# Side-chain changes in a minibinder against an ABC transporter domain

A phenylalanine in a surface loop, flanked by aliphatic and acidic residues, marks this site on the target, an ABC transporter domain-containing protein.

Target sequence: MRLRRHRRGPRSVRRSSARSCARHRGRNGVGKSTLMKALAGQLPLTSGDIEWKGQALGDRPLHARLGLGIAFAPQENVVFGELTVADNLWLHLDDRKAERYEEVFQHFPLLQRRLAQRAGSLSGGERKLLSFARTMGLQARLSMLDEPTEGVQPENIDRMAAMVNRRKAAGDSFIIVEQNLEFVAAFADSVLVLDHGEVVLQGSFAALGRERIEQHMVV

Starting 68-residue minibinder: MSEEEQFKLMFYRQMVELYIERLEAKAKDNPELQEFVEKQRKYFKDHRNDLKVLDKNVKELIEQLKKV

Structure prediction before any mutation:
């Protein structure tokens, strides 16, 4: 994925990491959540453009981008509390074939056991898992996830990493914004580190090394 | 309105629009469903800024889609 945008943002002490299995060629400005939301079509662009496989994304809404093979899991725990777990899982899908989530249920059997339950009765960490699982089941060519491990129990973070690696092995790409470097280390091919909207470190995870990346993330 | 509420509002609006479009696609030879879709578009337009209404609205649209 390629971003063409002039960056400008205030300095801050907050640091975060970004990693991607997708090809991208540019630097990004502004805060990481704002960038992710712009890439996903959740915020209008003020300037510049975003391209995916040679097609400009423009101001297309999230569901239109899914037709281009792009899925997004925002940092905000956006599940519909009045819907069931099942309705949330199949939210973006035209058909409700059970096989779509078969692998997800193997990794997160809790979700399978609670399919008929109202999503509003899930804990915050369980809603994060539901949002992550929904994104995995879309089977998009590119999945963008914004701090997916925040509030999630360590055992489930390991299962999330396993799912990311399985999707990568199947040829899918990811852009994941994270502060949890242990999670990043489990699957990252490349890293982009932003500080106050500026790229301060970029390269393959293997060439940079965990220690160097971690040093740029210290507040 | 908080930034979290603004983001949720945008996401809910997009889901309402998606389900209205799905119902509209199935309504081409169904006058009763066409009328339902038309009423839902007006209802959505009138309540675009109400998170509680949009959350319930998505539920109603999904339930209708399951029937068709």
């Amino acid at each position: 994925m390629r971003l063409r945008r002039h960056r400008r943002g205030p300095r801050s002490v907050r640091r975060s990491s970004a990693r991607s299995c997708a090809r991208h060629r540019g630097r990004n400005g502004v805060g990481k959540s704002t960038l992710m939301k712009a890439l996903a079509g959740q915020l209008p662009l003020t300037s510049g453009d975003i391209e995916w496989k040679g097609q400009a994304l423009g101001d297309r809404p999230l569901h239109a981008r899914l037709g281009l093979g792009i899925a997004f899991a925002p940092q905000e725990n956006v599940v519909f509390g009045e819907l069931t777990v099942a309705d949330n899982l199949w939210l973006h899908l035209d058909d409700r074939k059970a096989e779509r989530y078969e692998e997800v249920f193997q990794h997160f059997p809790l979700l399978q056991r609670r399919l008929a339950q109202r999503a509003g009765s899930l804990s915050g960490g369980e809603r994060k898992l539901l949002s992550f699982a929904r994104t995995m089941g879309l089977q998009a060519r590119l999945s963008m996830l914004d701090e997916p491990t925040e509030g999630v129990q360590p055992e489930n973070i390991d299962r999330m990493a396993a799912m990311v690696n399985r999707r990568k092995a199947a040829g899918d790409s990811f852009i994941i914004v994270e502060q949890n470097l242990e999670f990043v280390a489990a699957f990252a091919d490349s890293v982009l580190v932003l500080d106050h909207g500026e790229v301060v470190l970029q390269g393959s995870f293997a060439a940079l090394g965990r220690e160097r990346i971690e040093q740029h993330m210290v507040v | 309105m908080s930034e979290e509420e603004q983001f949720k509002l945008m996401f809910y609006r997009q889901m309402v629009e998606l389900y209205i479009e799905r119902l509209e696609a199935k309504a081409k030879d169904n006058p009763e469903l066409q009328e339902f879709v038309e009423k839902q578009r007006k209802y959505f337009k009138d309540h675009r800024n109400d998170l509680k209404v949009l959350d319930k609205n998505v539920k109603e649209l999904i339930e209708q889609l399951k029937k068709v």

All structures and outcomes here are computational predictions, not measurements. Binder helices 1 and 3 meet over that phenylalanine, target Phe80. Each candidate is made from, and compared with, the best design so far, called the template. Residues belong to the binder unless assigned to the target.

## The acidic loops and helix

As a result of Lys26→Arg + Asp55→Glu, predicted affinity rises. Arg26 forms a salt bridge with target Asp94, where lysine had no stable contact. Glu55 still lies against target Phe80 and Glu82, and its extra methylene probably enables its new hydrogen bonds to the backbone of target Gly81 and Glu82. This candidate becomes the template.

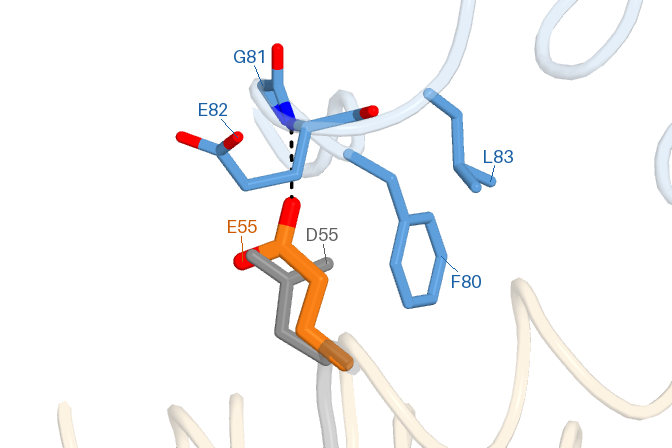
Asp55→Glu, old side chain gray and new orange, with target Phe80, Gly81, Glu82 and Leu83 in blue. Only one of the repeated predictions is pictured each time, with dashes for its possible hydrogen bonds; the text follows the consensus of the predictions, so the two can differ.

When Arg26→Asn + Lys66→Gln is introduced, the modelled complex is far weaker. No reliable binding geometry emerges. Neutral amides cannot retain the salt bridges to target Asp94 and Asp87, which may explain the loss.

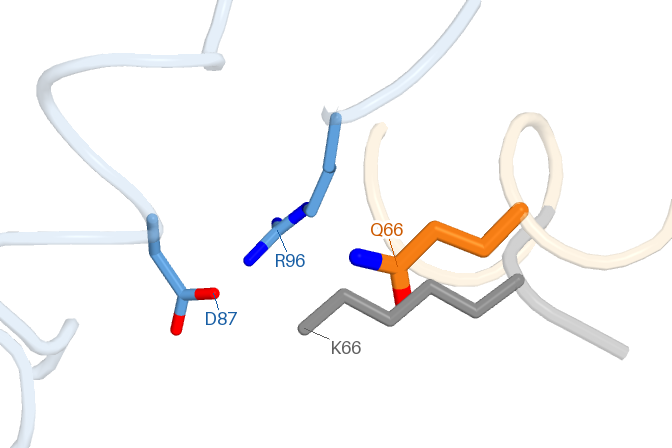
Lys66→Gln with target Asp87 and Arg96.

The Arg22→Gln + Leu65→Lys candidate's predicted grip is much looser than before. Arg22 pairs with target Asp94 and hydrogen-bonds to the backbone of target His92 and Leu93, whereas Gln22 and Lys65 only graze this loop. Losing the arginine's network is the likely cost.

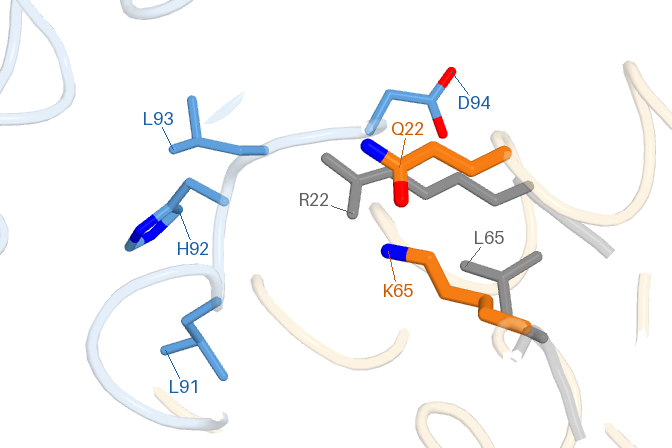
Arg22→Gln + Leu65→Lys with target Leu91, His92, Leu93 and Asp94.

## The hydrophobic centre and its rim

Versus the template, Phe7→Glu + Gln14→Glu + Arg22→Gln is predicted to bind far more weakly. Glu7 gives up packing against target Phe72, Pro74 and Val78 and sits near the like charges of target Glu76 and Asp146. Both salt bridges to target Asp94 vanish, and new hydrogen bonds from Glu14 and Gln22 apparently cannot compensate.

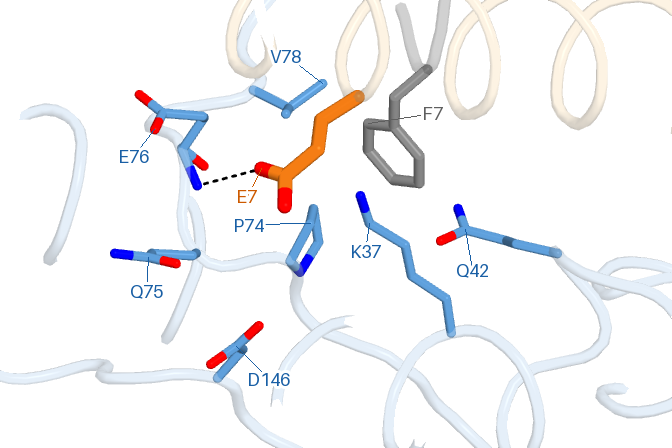
Phe7→Glu with target Lys37, Pro74, Glu76, Val78 and Asp146.

Gln14→Glu + Met15→Asn + Glu21→Lys registers as a computed improvement. Asn15 keeps methionine's packing against target Phe80 and Leu91 and adds a hydrogen bond to target His92, a plausible source of the gain. Glu14 lacks the former hydrogen bond to target Gln42, Lys21 has no stable partner, and Arg26 loses its salt bridge. All three mutations carry forward.

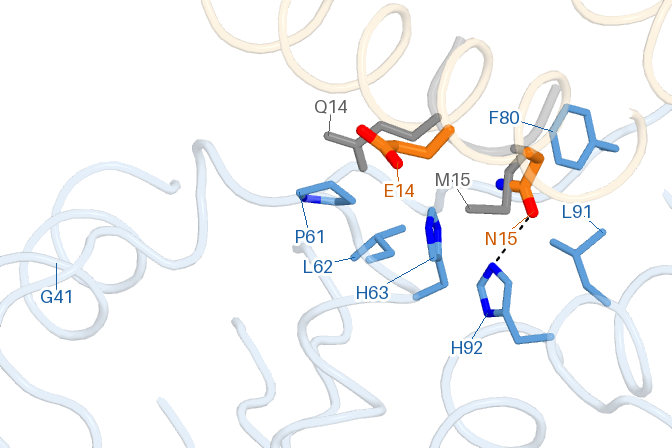
Gln14→Glu + Met15→Asn with target Pro61, Phe80, Leu91 and His92.

As a result of Phe11→Ile + Tyr12→Val + Lys59→Tyr, much predicted affinity is lost. Ile11 no longer reaches target Leu91 and His92, while Asn15 and Val58 lose contact with target Phe80. Tyr59 keeps the contact with target Leu83, so the smaller, β-branched residues at 11 and 12 seem the likelier cause.

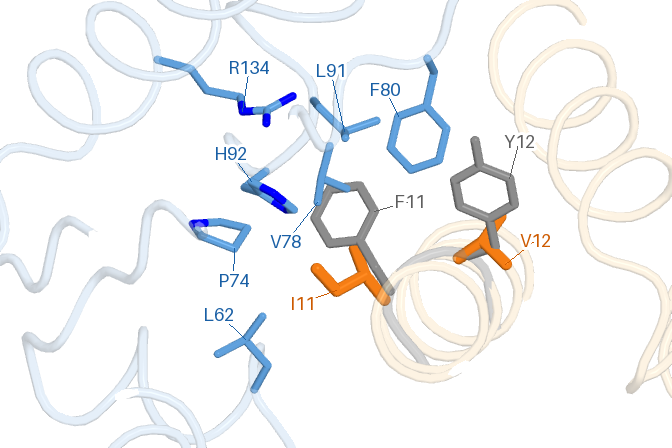
Phe11→Ile + Tyr12→Val with target Leu62, Val78, Phe80, Leu91 and His92.

When Phe11→Pro + Tyr12→Phe + Lys66→Thr is introduced, the predicted complex is much weaker. The binder cannot be placed with confidence. Proline removes a central aromatic ring and probably distorts helix 1, while threonine lacks the charge that paired with target Asp87.

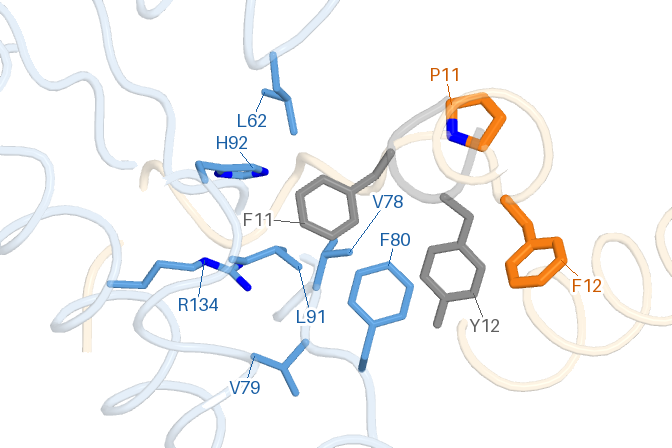
Phe11→Pro + Tyr12→Phe, laid onto the template's pose, with target Val78, Phe80, Leu91 and His92.

The Phe7→Glu + Asn15→Phe candidate's modelled grip is looser. Glu7 gains a salt bridge to target Lys37 but sheds hydrophobic contacts and lies near target Glu76. Phe15 packs against target His92 without asparagine's hydrogen bond, and Phe11 loses contact with that histidine. Either mutation could be responsible.

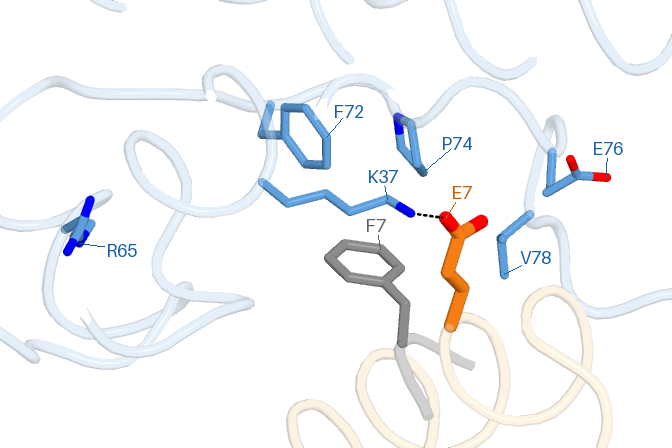
Phe7→Glu with target Lys37, Phe72, Pro74, Glu76 and Val78.

Versus the template, Tyr12→Leu + Asn15→Ser + Glu55→Thr is expected to be the weaker binder. Leu12 still touches target Phe80, but positions 15, 55 and 58 no longer do. Thr55 appears too short for glutamate's hydrogen bonds to the target backbone, and the Lys66 salt bridge also disappears.

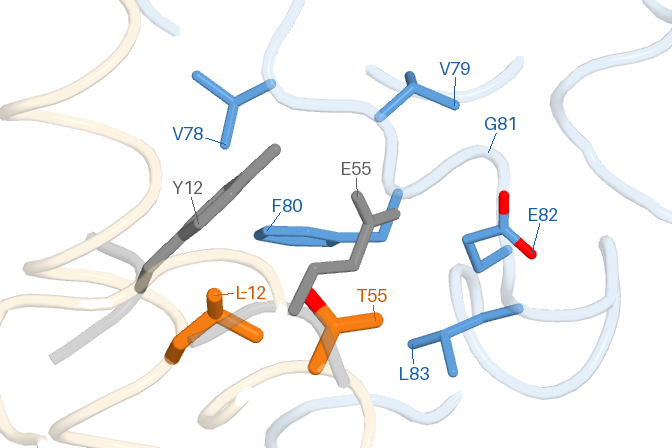
Glu55→Thr + Tyr12→Leu with the target loop from Val78 to Leu83.

Phe11→Tyr + Asn15→Ile + Lys66→Asn registers as essentially no change in predicted binding, and the template stays. Tyr11 keeps a ring against target Val78 and Phe80 and supplies a hydrogen bond to target His92, perhaps replacing the one lost at position 15. Asn66 leaves target Asp87, so that salt bridge is dispensable in this combination.

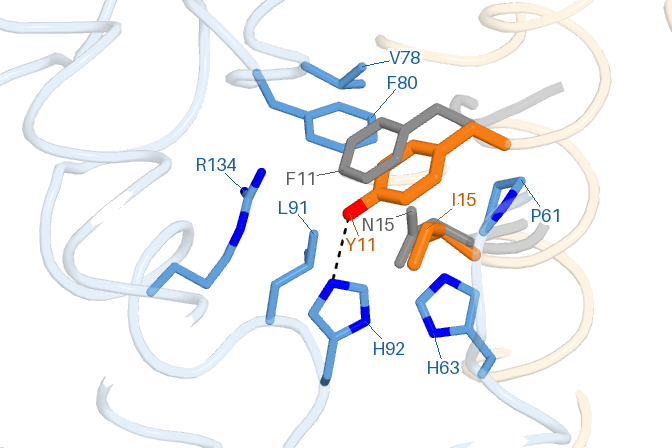
Phe11→Tyr + Asn15→Ile with target Val78, Phe80, Leu91 and His92.

As a result of Phe7→Glu + Tyr19→His + Leu65→Lys, computed affinity is gained. Where leucine had no lasting contact, Lys65 engages target Asp94 through a salt bridge and a backbone hydrogen bond. His19 preserves tyrosine's contacts with target Leu91, and Glu7 hydrogen-bonds to target Ser33, although it lies near target Asp146. Glu14 also gains a salt bridge to target Arg65.

This candidate becomes the template. Glu7 and Lys65 both appear in earlier losses, suggesting that their value depends on the accompanying residues.

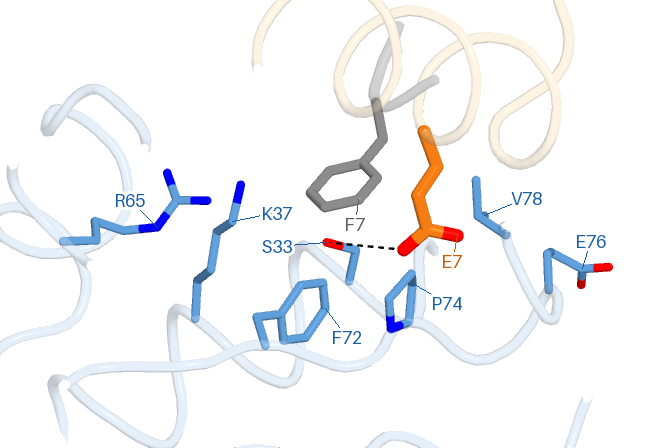
Phe7→Glu with target Ser33, Lys37, Pro74 and Glu76.

## The length of helix 1

When Glu4→Asn + Leu18→Gln + Lys66→Tyr is introduced, the modelled complex is far weaker. Each new side chain makes a hydrogen bond, but Leu18's packing against target Leu62, His63 and Leu66 is lost, as are salt bridges to target Arg65, Asp87 and Asp94. These losses seem to outweigh the additions.

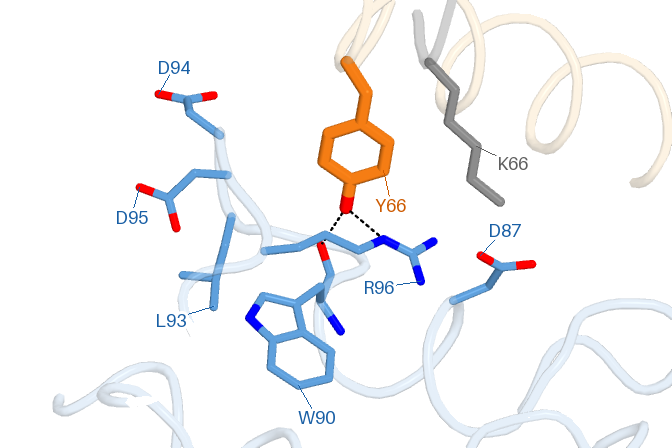
Lys66→Tyr with target Asp87, Trp90, Asp95 and Arg96.

The Glu7→Asp + Phe11→Leu + Asn15→Thr candidate's predicted grip is looser. Leu11 retains target Val78 but loses target Phe80 and Leu91, again suggesting a preference for a ring here. Thr15 keeps asparagine's contacts, while Asp7 trades target Ser33 and Pro74 for a salt bridge to target Lys37.

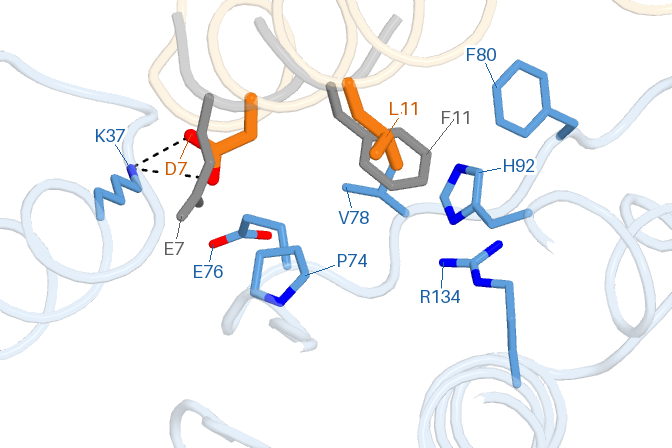
Glu7→Asp + Phe11→Leu with target Lys37, Pro74, Val78 and Phe80.

Versus the template, Glu7→Lys + Asn15→Ile + Arg22→Gln is predicted to be a far weaker binder. No dependable structure is available to explain this. Plausible causes include the charge reversal at 7, a side chain at 15 that cannot hydrogen-bond, and removal of the Arg22 network.

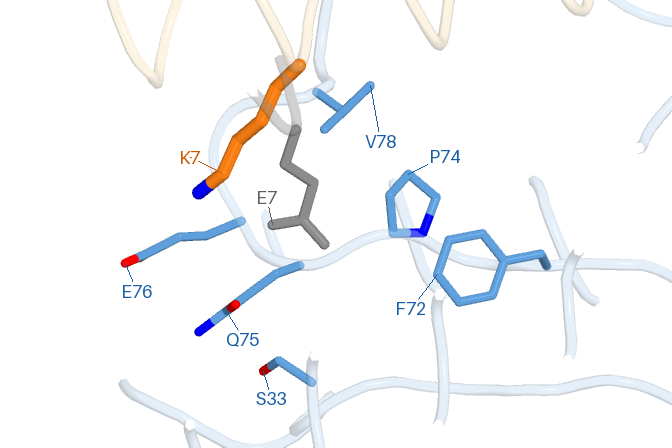
Glu7→Lys with target Ser33, Phe72, Pro74 and Glu76.

Arg13→Gln + Asn15→Gln + Lys21→Glu registers as a large computed regression. The mutated residues' own contacts do not explain it: position 13 stays off the interface, Gln15 still hydrogen-bonds to target His92, and Glu21 gains a hydrogen bond to target His63. The cost may be indirect, since Glu14 loses target Arg65 and Leu18 loses target Leu62 and Leu66.

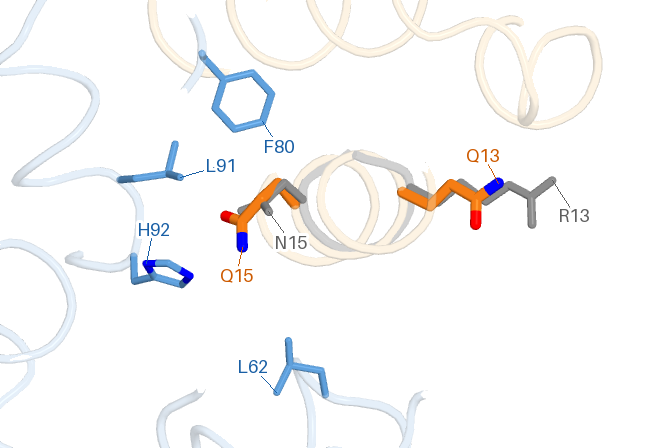
Asn15→Gln + Arg13→Gln with target Leu62, Phe80, Leu91 and His92.

## The loops beside helix 3

With Lys21→Glu + Arg22→Phe + Arg41→Lys, predicted affinity is neither clearly gained nor lost, and the template is kept. Phe22 rests against target Asp94, which loses its salt bridges from both 22 and 65. New hydrogen bonds from Glu21 to target His63 and from Lys65 to the backbone of target Leu93 may compensate. Position 41 remains outside the interface.

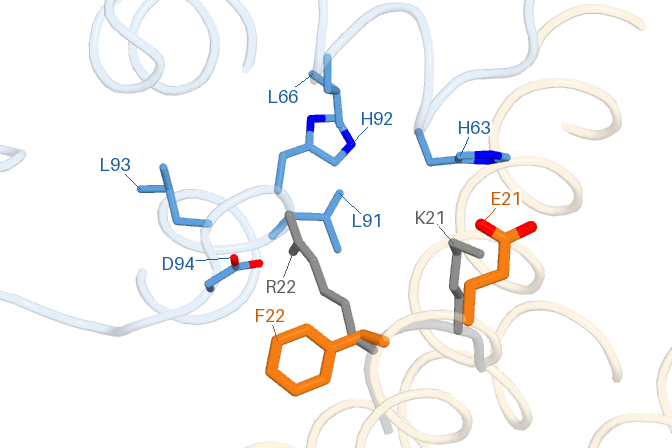
Arg22→Phe + Lys21→Glu with target His63, His92, Leu93 and Asp94.

When Glu4→Tyr + His19→Leu + Glu55→Trp is introduced, the computed complex is weaker. Leu19 and Trp55 still pack against the target, but the hydrogen bonds to its backbone at Leu91, Gly81 and Glu82 are gone. New bonds from Tyr4 to target Asn77 and from Trp55 to the target Glu82 side chain seem insufficient replacements.

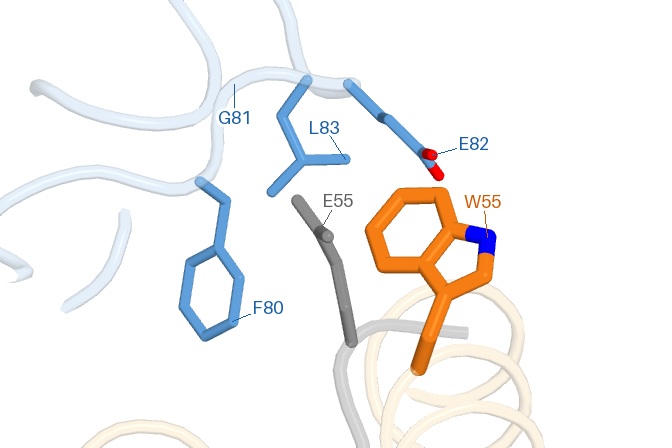
Glu55→Trp with target Phe80, Gly81, Glu82 and Leu83.

The Glu14→Arg + Ile62→Lys + Lys66→Thr candidate's predicted grip is far looser. Its placement is uncertain, so the reasons are tentative. Arg14 would face the like charge of target Arg65, Lys62 would bring charge near target Leu83 and Leu91, and Thr66 cannot form the salt bridge to target Asp87.

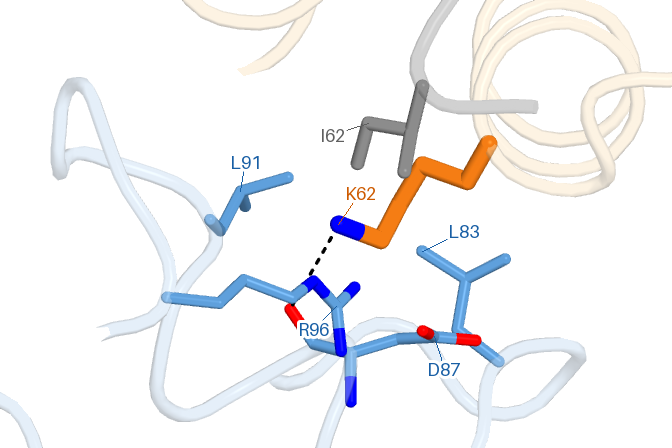
Ile62→Lys with target Leu83, Asp87, Leu91 and Arg96.

## The whole interface

The best design combines Phe7→Glu + Gln14→Glu + Met15→Asn + Tyr19→His + Glu21→Lys + Lys26→Arg + Asp55→Glu + Leu65→Lys. Its interface is modelled with confidence, and it is predicted to bind far better than the starting design.

Final sequence: MSEEEQEKLMFYRENVELHIKRLEARAKDNPELQEFVEKQRKYFKDHRNDLKVLEKNVKELIEQKKKV

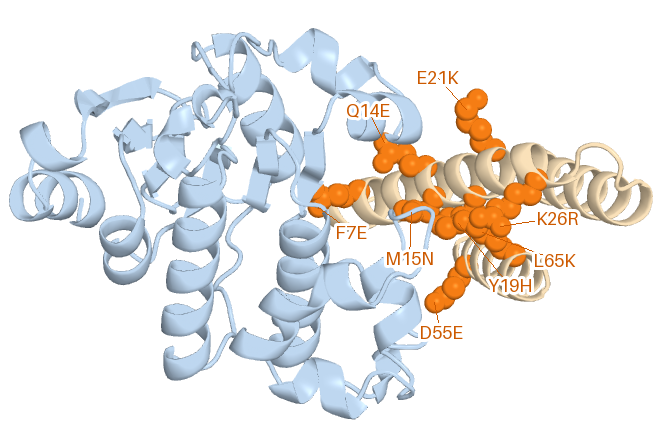
The final complex, target pale blue and binder pale orange, with side chains that differ from the start as orange spheres.

Because every candidate carries several mutations, preferences at single positions are inferences. At the centre, the predictions favor enclosing target Phe80 with an aromatic residue at 11, supported by Tyr12 and Val58. They favor a compact hydrogen-bonding residue such as Asn15 beside target His92, and hydrophobic Leu18 against target Leu62 and Leu66.

Around this core, they favor side chains that hydrogen-bond to the target's loop backbone: histidine or tyrosine at 19, arginine at 22 and glutamate at 55. Complementary charges complete the interface, with Glu14 facing target Arg65, Arg22 and Lys65 facing target Asp94, and Lys66 facing target Asp87. Phe22 and Asn66 are each tolerated in one combination, and Glu7 occurs in both a gain and losses.

The predictions disfavor aliphatic residues or proline at 11, glutamine at 22, and threonine or tryptophan at 55, as well as new hydrogen bonds obtained at the expense of the central packing.